Side-chain changes in a minibinder designed against a flavin reductase

The target was a flavin reductase from Alphaproteobacteria. The site combined helices, strands and loops, presenting nonpolar and aromatic groups alongside several arginines.

Target sequence: MSVEKDQFRAAMARMGAAVSIITSDGPAGRHGMTVSAVCSVTDQPATLLACINRSSRGYGTLKSNGIVCVNILAPQHEGLCRLFATPGAPTVERFADETEWDTLKTGAPVLRDAAVALDCTVDAINDVGTHGVLFARVQAIRMNERADGLIYFARAFHHLSPPAALRAPAAD

Starting 67-residue binder: GLAPEEQAWLRHIREMARAAGYGEERVEEIAARGLEYFNSPEGQDLPIRSAEPSDEQVDEVFQKLAR

A model of the two together, with the target as the first chain:
């Protein structure tokens, strides 16, 4: 017997996690979706994983394009986080403000003011039940050292500031 | 005014209600419940943790809203 779905979800809601938008563009077109299951795998070579719903429109798109950017979100992105998670929100509405997006190395859309952008090529996707575990090799990084953290915990957004001693100086 | 994500959600819920054959008064009742759900802790959690919920998961939510 396995644990009940609702019990598992309730338990995982108490695991505080950064939230990200994973984005792609290429032969299959542009797509992006909110994810909370992102993990560092190794730094030799720099590799992360993300878990993607196999039933989503985005699964096939990301797999076909072979590139992704993991855009780790900051507090101002709560609305964007929800929009990219909203069933029925089409790509044109998700990316409506073209000034929010540029590129780094792969061509995947990069959120300009993300707390961190990890621009990647896809190495492999391993399917597990309803989700694929996407393994991605990091090709370029952009960091916004002034950004506060956005955490999802106990079914709510939380804002975290770095300690004052670690806060990045104002940019010029 | 409604945030862009709220507008997108309500459009989707109204489309599902009309496809299910509900009249417009009932469609708007379901949409009102849908907005309340969307802004609740549970309604926020499902799409964030699911990495873009499946059509089946969305339909389960819709059925509860339509009760």
């Amino acid at each position: 017997m396995s644990v009940e779905k609702d019990q598992f979800r309730a338990a995982m809601a108490r695991m505080g996690a950064a939230v990200s938008i994973i984005t792609s563009d290429g032969p299959a077109g542009r797509h992006g979706m909110t994810v909370s299951a992102v993990c560092s795998v190794t730094d030799q070579p720099a590799t992360l994983l993300a878990c993607i719903n196999r039933s989503s429109r985005g699964y096939g798109t990301l797999k076909s394009n072979g590139i992704v950017c993991v855009n780790i979100l900051a507090p101002q992105h709560e609305g964007l986080c929800r929009l990219f998670a909203t069933p029925g929100a089409p790509t044109v509405e998700r990316f409506a403000d073209e000034t929010e997006w540029d590129t780094l190395k792969t061509g995947a859309p990069v959120l300009r003011d993300a707390a961190v952008a990890l621009d990647c090529t896809v190495d492999a996707i391993n399917d597990v039940g309803t989700h694929g575990v996407l393994f991605a090799r990091v090709q370029a990084i952009r960091m916004n050292e002034r950004a506060d953290g956005l955490i999802y915990f106990a079914r709510a957004f939380h804002h975290l500031s770095p300690p004052a001693a670690l806060r990045a100086p104002a940019a010029d | 005014g409604l945030a862009p994500e709220e507008q997108a959600w309500l459009r989707h819920i109204r489309e599902m209600a009309r496809a299910a054959g509900y009249g417009e008064e009932r469609v708007e009742e379901i949409a009102a419940r849908g907005l309340e759900y969307f802004n609740s802790p549970e309604g926020q959690d499902l799409p964030i943790r699911s990495a873009e919920p499946s059509d089946e998961q969305v339909d389960e939510v819709f059925q509860k809203l339509a009760r």

All structures and effects on binding were predicted, with none measured. Each variant was compared with the parent sequence, the best design up to that point, and its changes were kept only if it improved on it.

The first variant was H12→D/E52→D. Binder H12 lay against target P87 and G88, while E52 hydrogen-bonded to target H31 and formed salt bridges with R57 and R94. The predicted effect was strongly negative, and no reliable binding mode emerged. Aspartate may have been too short to reach the arginines, or a poor substitute for the histidine ring.

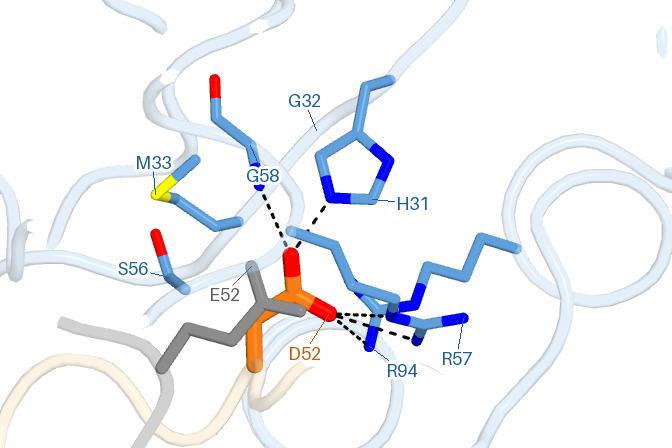
E52→D beside target H31, R57 and R94, with the old side chain gray, the new one orange and target residues blue. Here and below, any dashes link polar atoms that lie close in one sampled model; the description keeps to bonds found in a majority of the models.

In D45→T/P53→A, the aspartate had contacted target Y152 and paired with R155, and the proline had touched target P87. The predicted effect was negative, with the binder's position uncertain. Losing the charge pair or some nonpolar surface could explain this.

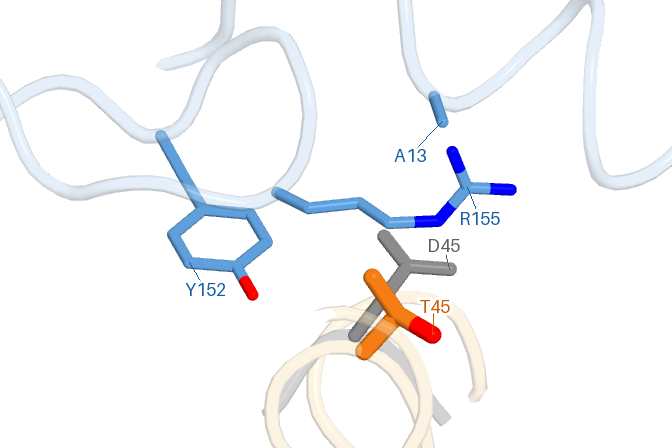
D45→T with target A13, Y152 and R155.

Q44→E/P53→V altered a glutamine resting on target R82 and the same proline. Here the predicted effect was positive, and the variant became the parent sequence. E44 formed a salt bridge with target R82, hydrogen-bonded to Y152 and packed against F157, while V53 still touched P87. An acid beside the arginine plausibly helped, although neither change was tested alone.

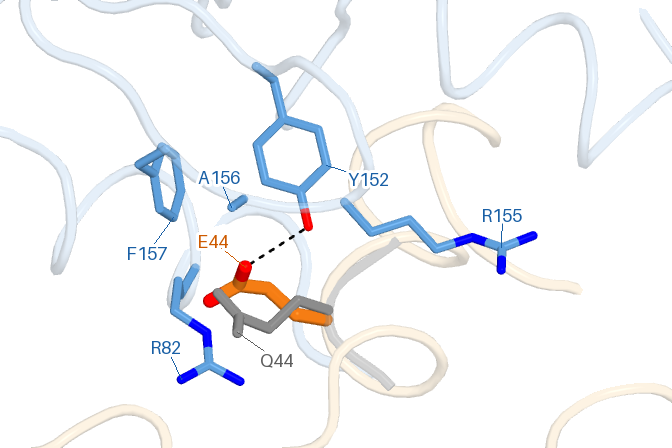
Q44→E with target R82, Y152 and F157.

E44→V/R49→Q replaced that glutamate and an arginine lying against target M12 and A13. The pair had a negative predicted effect. The binder shifted, Q49 met target N53 and H131, and binder E5 came near the like-charged target E100. V44 still touched target R82 but could form neither the salt bridge nor the hydrogen bond to Y152, a likely cost.

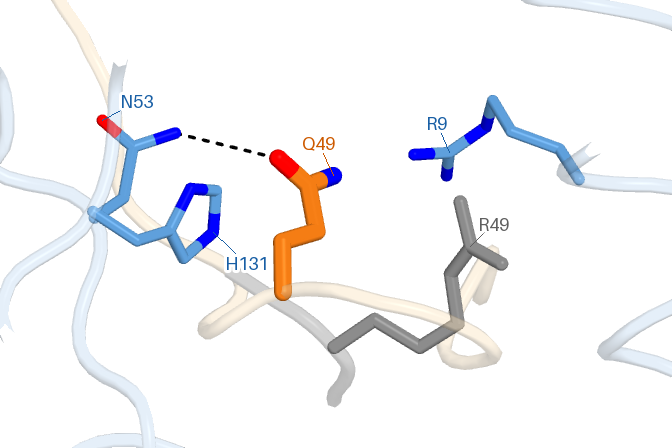
R49→Q with target R9, N53 and H131, the old binder superposed on the new pose.

In F38→E/P41→Q, the phenylalanine had contacted target R82 and T86, and the proline target R155. A large negative effect was predicted, without a dependable model of the complex. Both rings gave way to flexible polar side chains, which may have packed poorly.

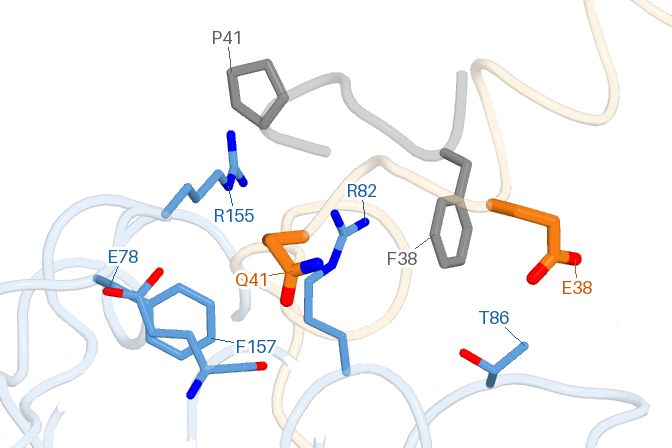
F38→E/P41→Q, placed on the parent's pose, with target R82, T86 and R155.

N39→D/I48→L involved an asparagine hydrogen-bonded to target R82 and an isoleucine nestled among target T34, C81, Y152 and F157. The predicted effect was again strongly negative, and the binder could not be placed reliably. Both changes preserved size, so branching at 48 or a neutral amide at 39 may have mattered.

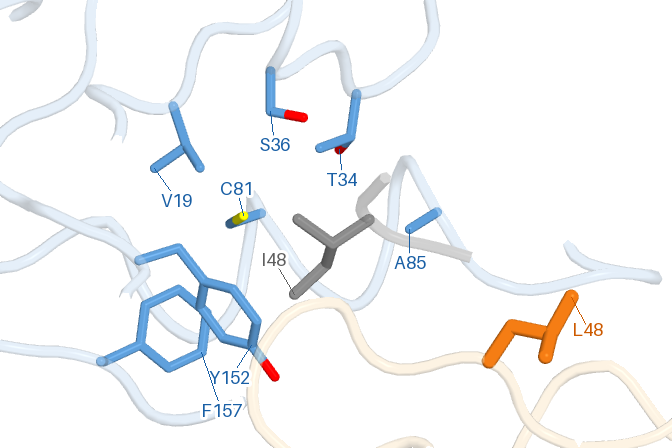
I48→L, placed on the parent's pose, with target T34, C81, Y152 and F157.

R11→K/E52→I changed the binder's salt-bridge partners for target E93 and R94, respectively. Their combined predicted effect was large and negative, leaving the binding mode unresolved. Isoleucine could not pair with an arginine, and lysine may have reached the glutamate less well.

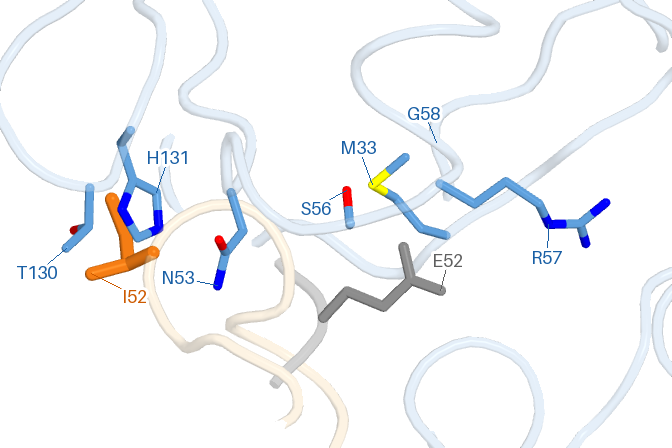
E52→I, placed on the parent's pose, with target N53, S56 and R57.

I48→Y/R49→E revisited the isoleucine beside target Y152 and F157 and the arginine on target M12 and A13. The predicted effect proved strongly negative. Y48 lay against target F8 and M12 instead, E49 touched target C51, and binder E44 lost its salt bridge. Tyrosine may have been too bulky for the original recess, though the charge reversal could also have contributed.

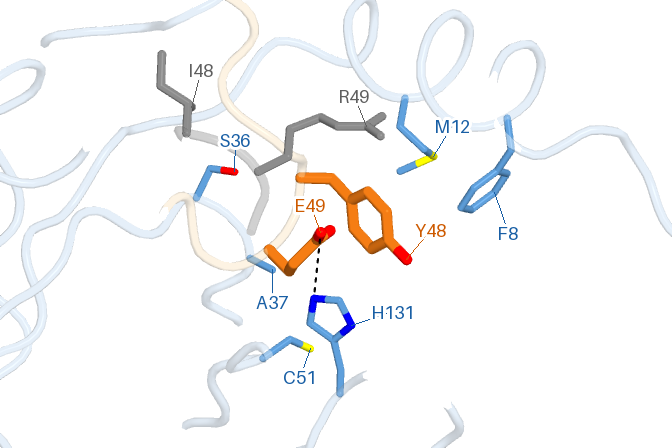
I48→Y/R49→E with target F8, M12, S36 and C51, the old binder superposed on the new pose.

P47→M replaced a proline in the binder's third helix that touched target A85. This single change had a positive predicted effect and was carried forward. Methionine reached both target A85 and P87, probably covering that nonpolar surface better. Binder E5 also gained a salt bridge to target R82, and Q57 a hydrogen bond to target N53, while a few other contacts lapsed.

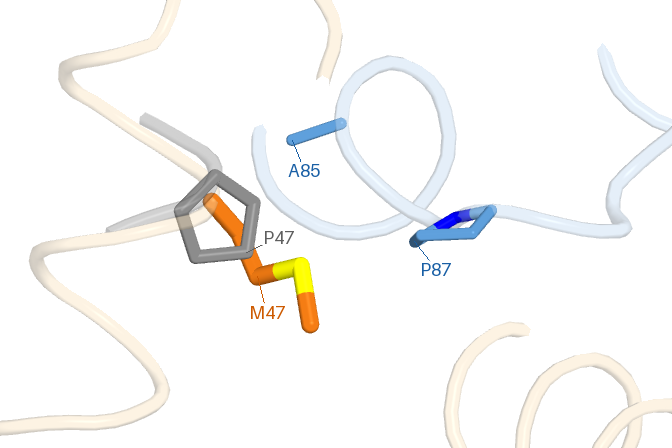
P47→M with target A85 and P87.

R11→H altered only the arginine paired with target E93. The predicted effect was negative. Histidine, shorter and mostly uncharged, made no lasting contact with the target, suggesting that the salt bridge was useful.

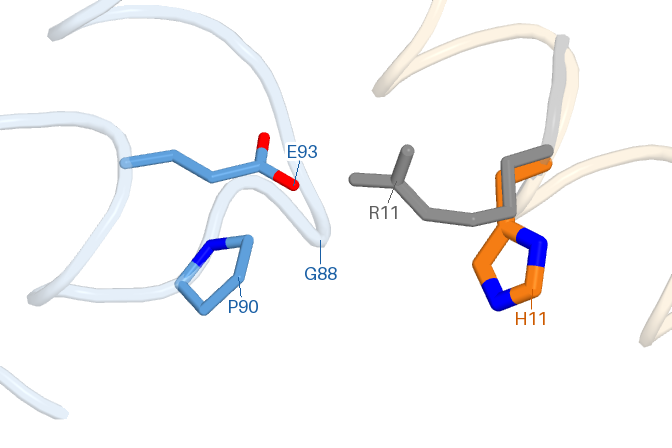
R11→H with target G88, P90 and E93.

E5→L/E44→T changed two glutamates paired with target R82; E5 also touched target L83, and E44 target Y152 and F157. The prediction showed a large negative effect. L5 retained only the L83 contact, while T44 hydrogen-bonded to R82 and touched Y152. A neutral hydrogen bond apparently could not replace the charge pairing.

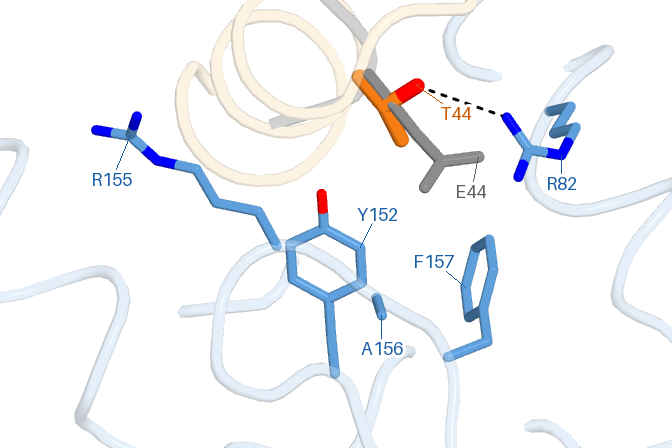
E44→T with target R82, Y152 and F157.

In L10→A/A51→G, the leucine had no persistent target contact, whereas the alanine, in a binder loop, touched target I52 and shared a backbone hydrogen bond with target N53. The predicted effect was positive, giving a new parent sequence. G51 kept the hydrogen bond, A10 remained out of contact, and binder M47 lost touch with target A85. The contacts did not explain the gain, though glycine may have eased the loop's fit against the target strand.

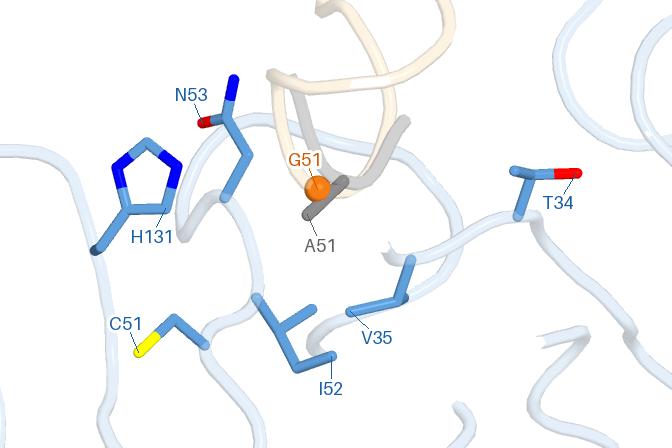
A51→G with target C51, I52 and N53.

R11→M/G51→A removed the arginine paired with target E93 and restored alanine opposite target N53. The predicted effect was strongly negative. M11 made no stable contact; A51 touched target I52 again, and binder E52 lost hydrogen bonds to target S56 and G58. The missing salt bridge probably contributed, as with H11, and the added methyl group may have disturbed the loop.

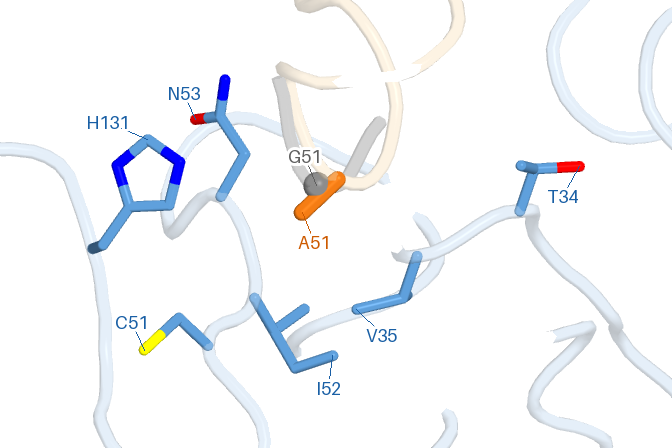
G51→A with target C51, I52 and N53.

A66→L changed a residue near the binder's C terminus with no regular target contact. Its predicted effect was essentially neutral, and it was not kept. Leucine likewise stayed clear of the interface.

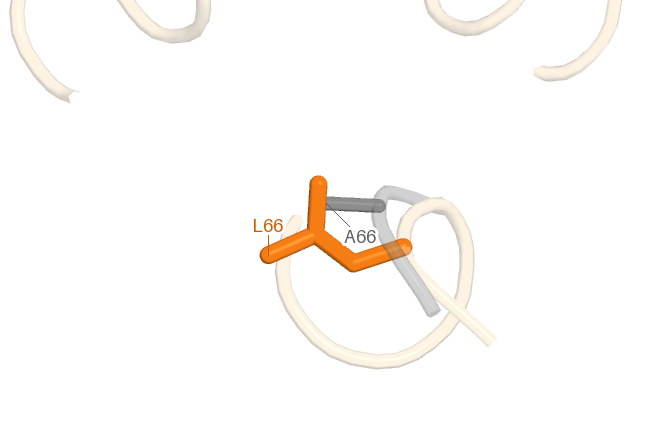
A66→L, with no target residue near enough to show.

Y22→F/F38→Y altered a tyrosine outside the interface and the phenylalanine on target R82 and T86. The predicted effect was negligible, so the parent sequence stood. F22 stayed out of contact, while Y38 hydrogen-bonded to target T86 but no longer packed on R82, perhaps an even exchange.

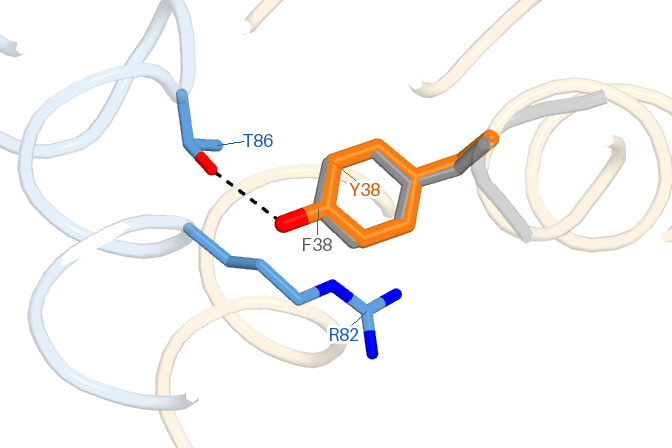
F38→Y with target R82 and T86.

E6→Y/S54→G replaced a glutamate lacking stable target contacts and a loop serine touching target S55. A strongly negative effect was predicted. Y6 packed on target R82, binder E5 lost its salt bridge there, and F38 lost its contacts with target R82 and T86. G54 only grazed target N53, S55 and S56. Tyrosine may have displaced the arginine's partners, or glycine may have loosened the loop.

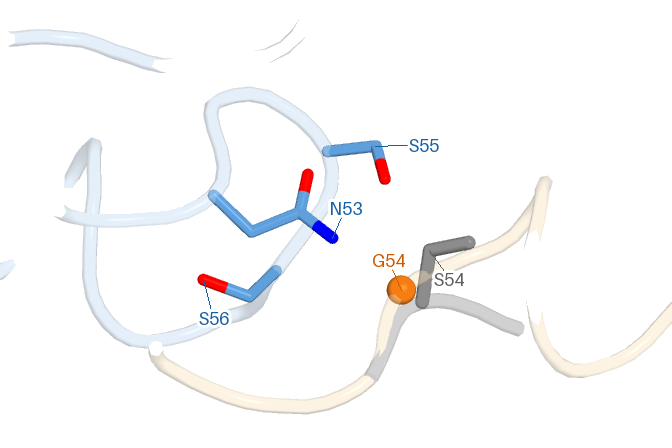
S54→G with target N53, S55 and S56.

The best design carried L10→A/Q44→E/P47→M/A51→G/P53→V. It was predicted to bind far better than the starting design, with a confidently modelled interface.

Final sequence: GLAPEEQAWARHIREMARAAGYGEERVEEIAARGLEYFNSPEGEDLMIRSGEVSDEQVDEVFQKLAR

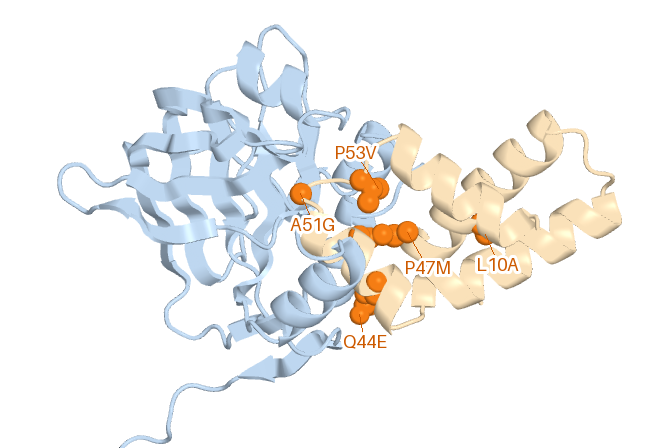
The final complex, with the target pale blue, the binder pale orange and side chains differing from the start as orange spheres.

Overall, the predictions favored complementary charges: binder glutamates at 5 and 44 for target R82, glutamate at 52 for target R94, and arginine at 11 for target E93. They favored nonpolar contact with target P87, from methionine at 47 alongside W9, H12, V53 and V58, and isoleucine at 48 against target Y152 and F157. Either phenylalanine or tyrosine served at 38. The preferred design also had glycine at 51, backbone-bonded to target N53, and retained N39, P41, D45, R49 and S54.

The predictions argued against shortening or neutralizing the charged side chains, reshaping I48, or adding bulk at 6 near target R82, while changes away from the interface at 22 and 66 offered nothing. Only the effects of P47→M, R11→H and A66→L were isolated; the other preferences were inferred from paired changes.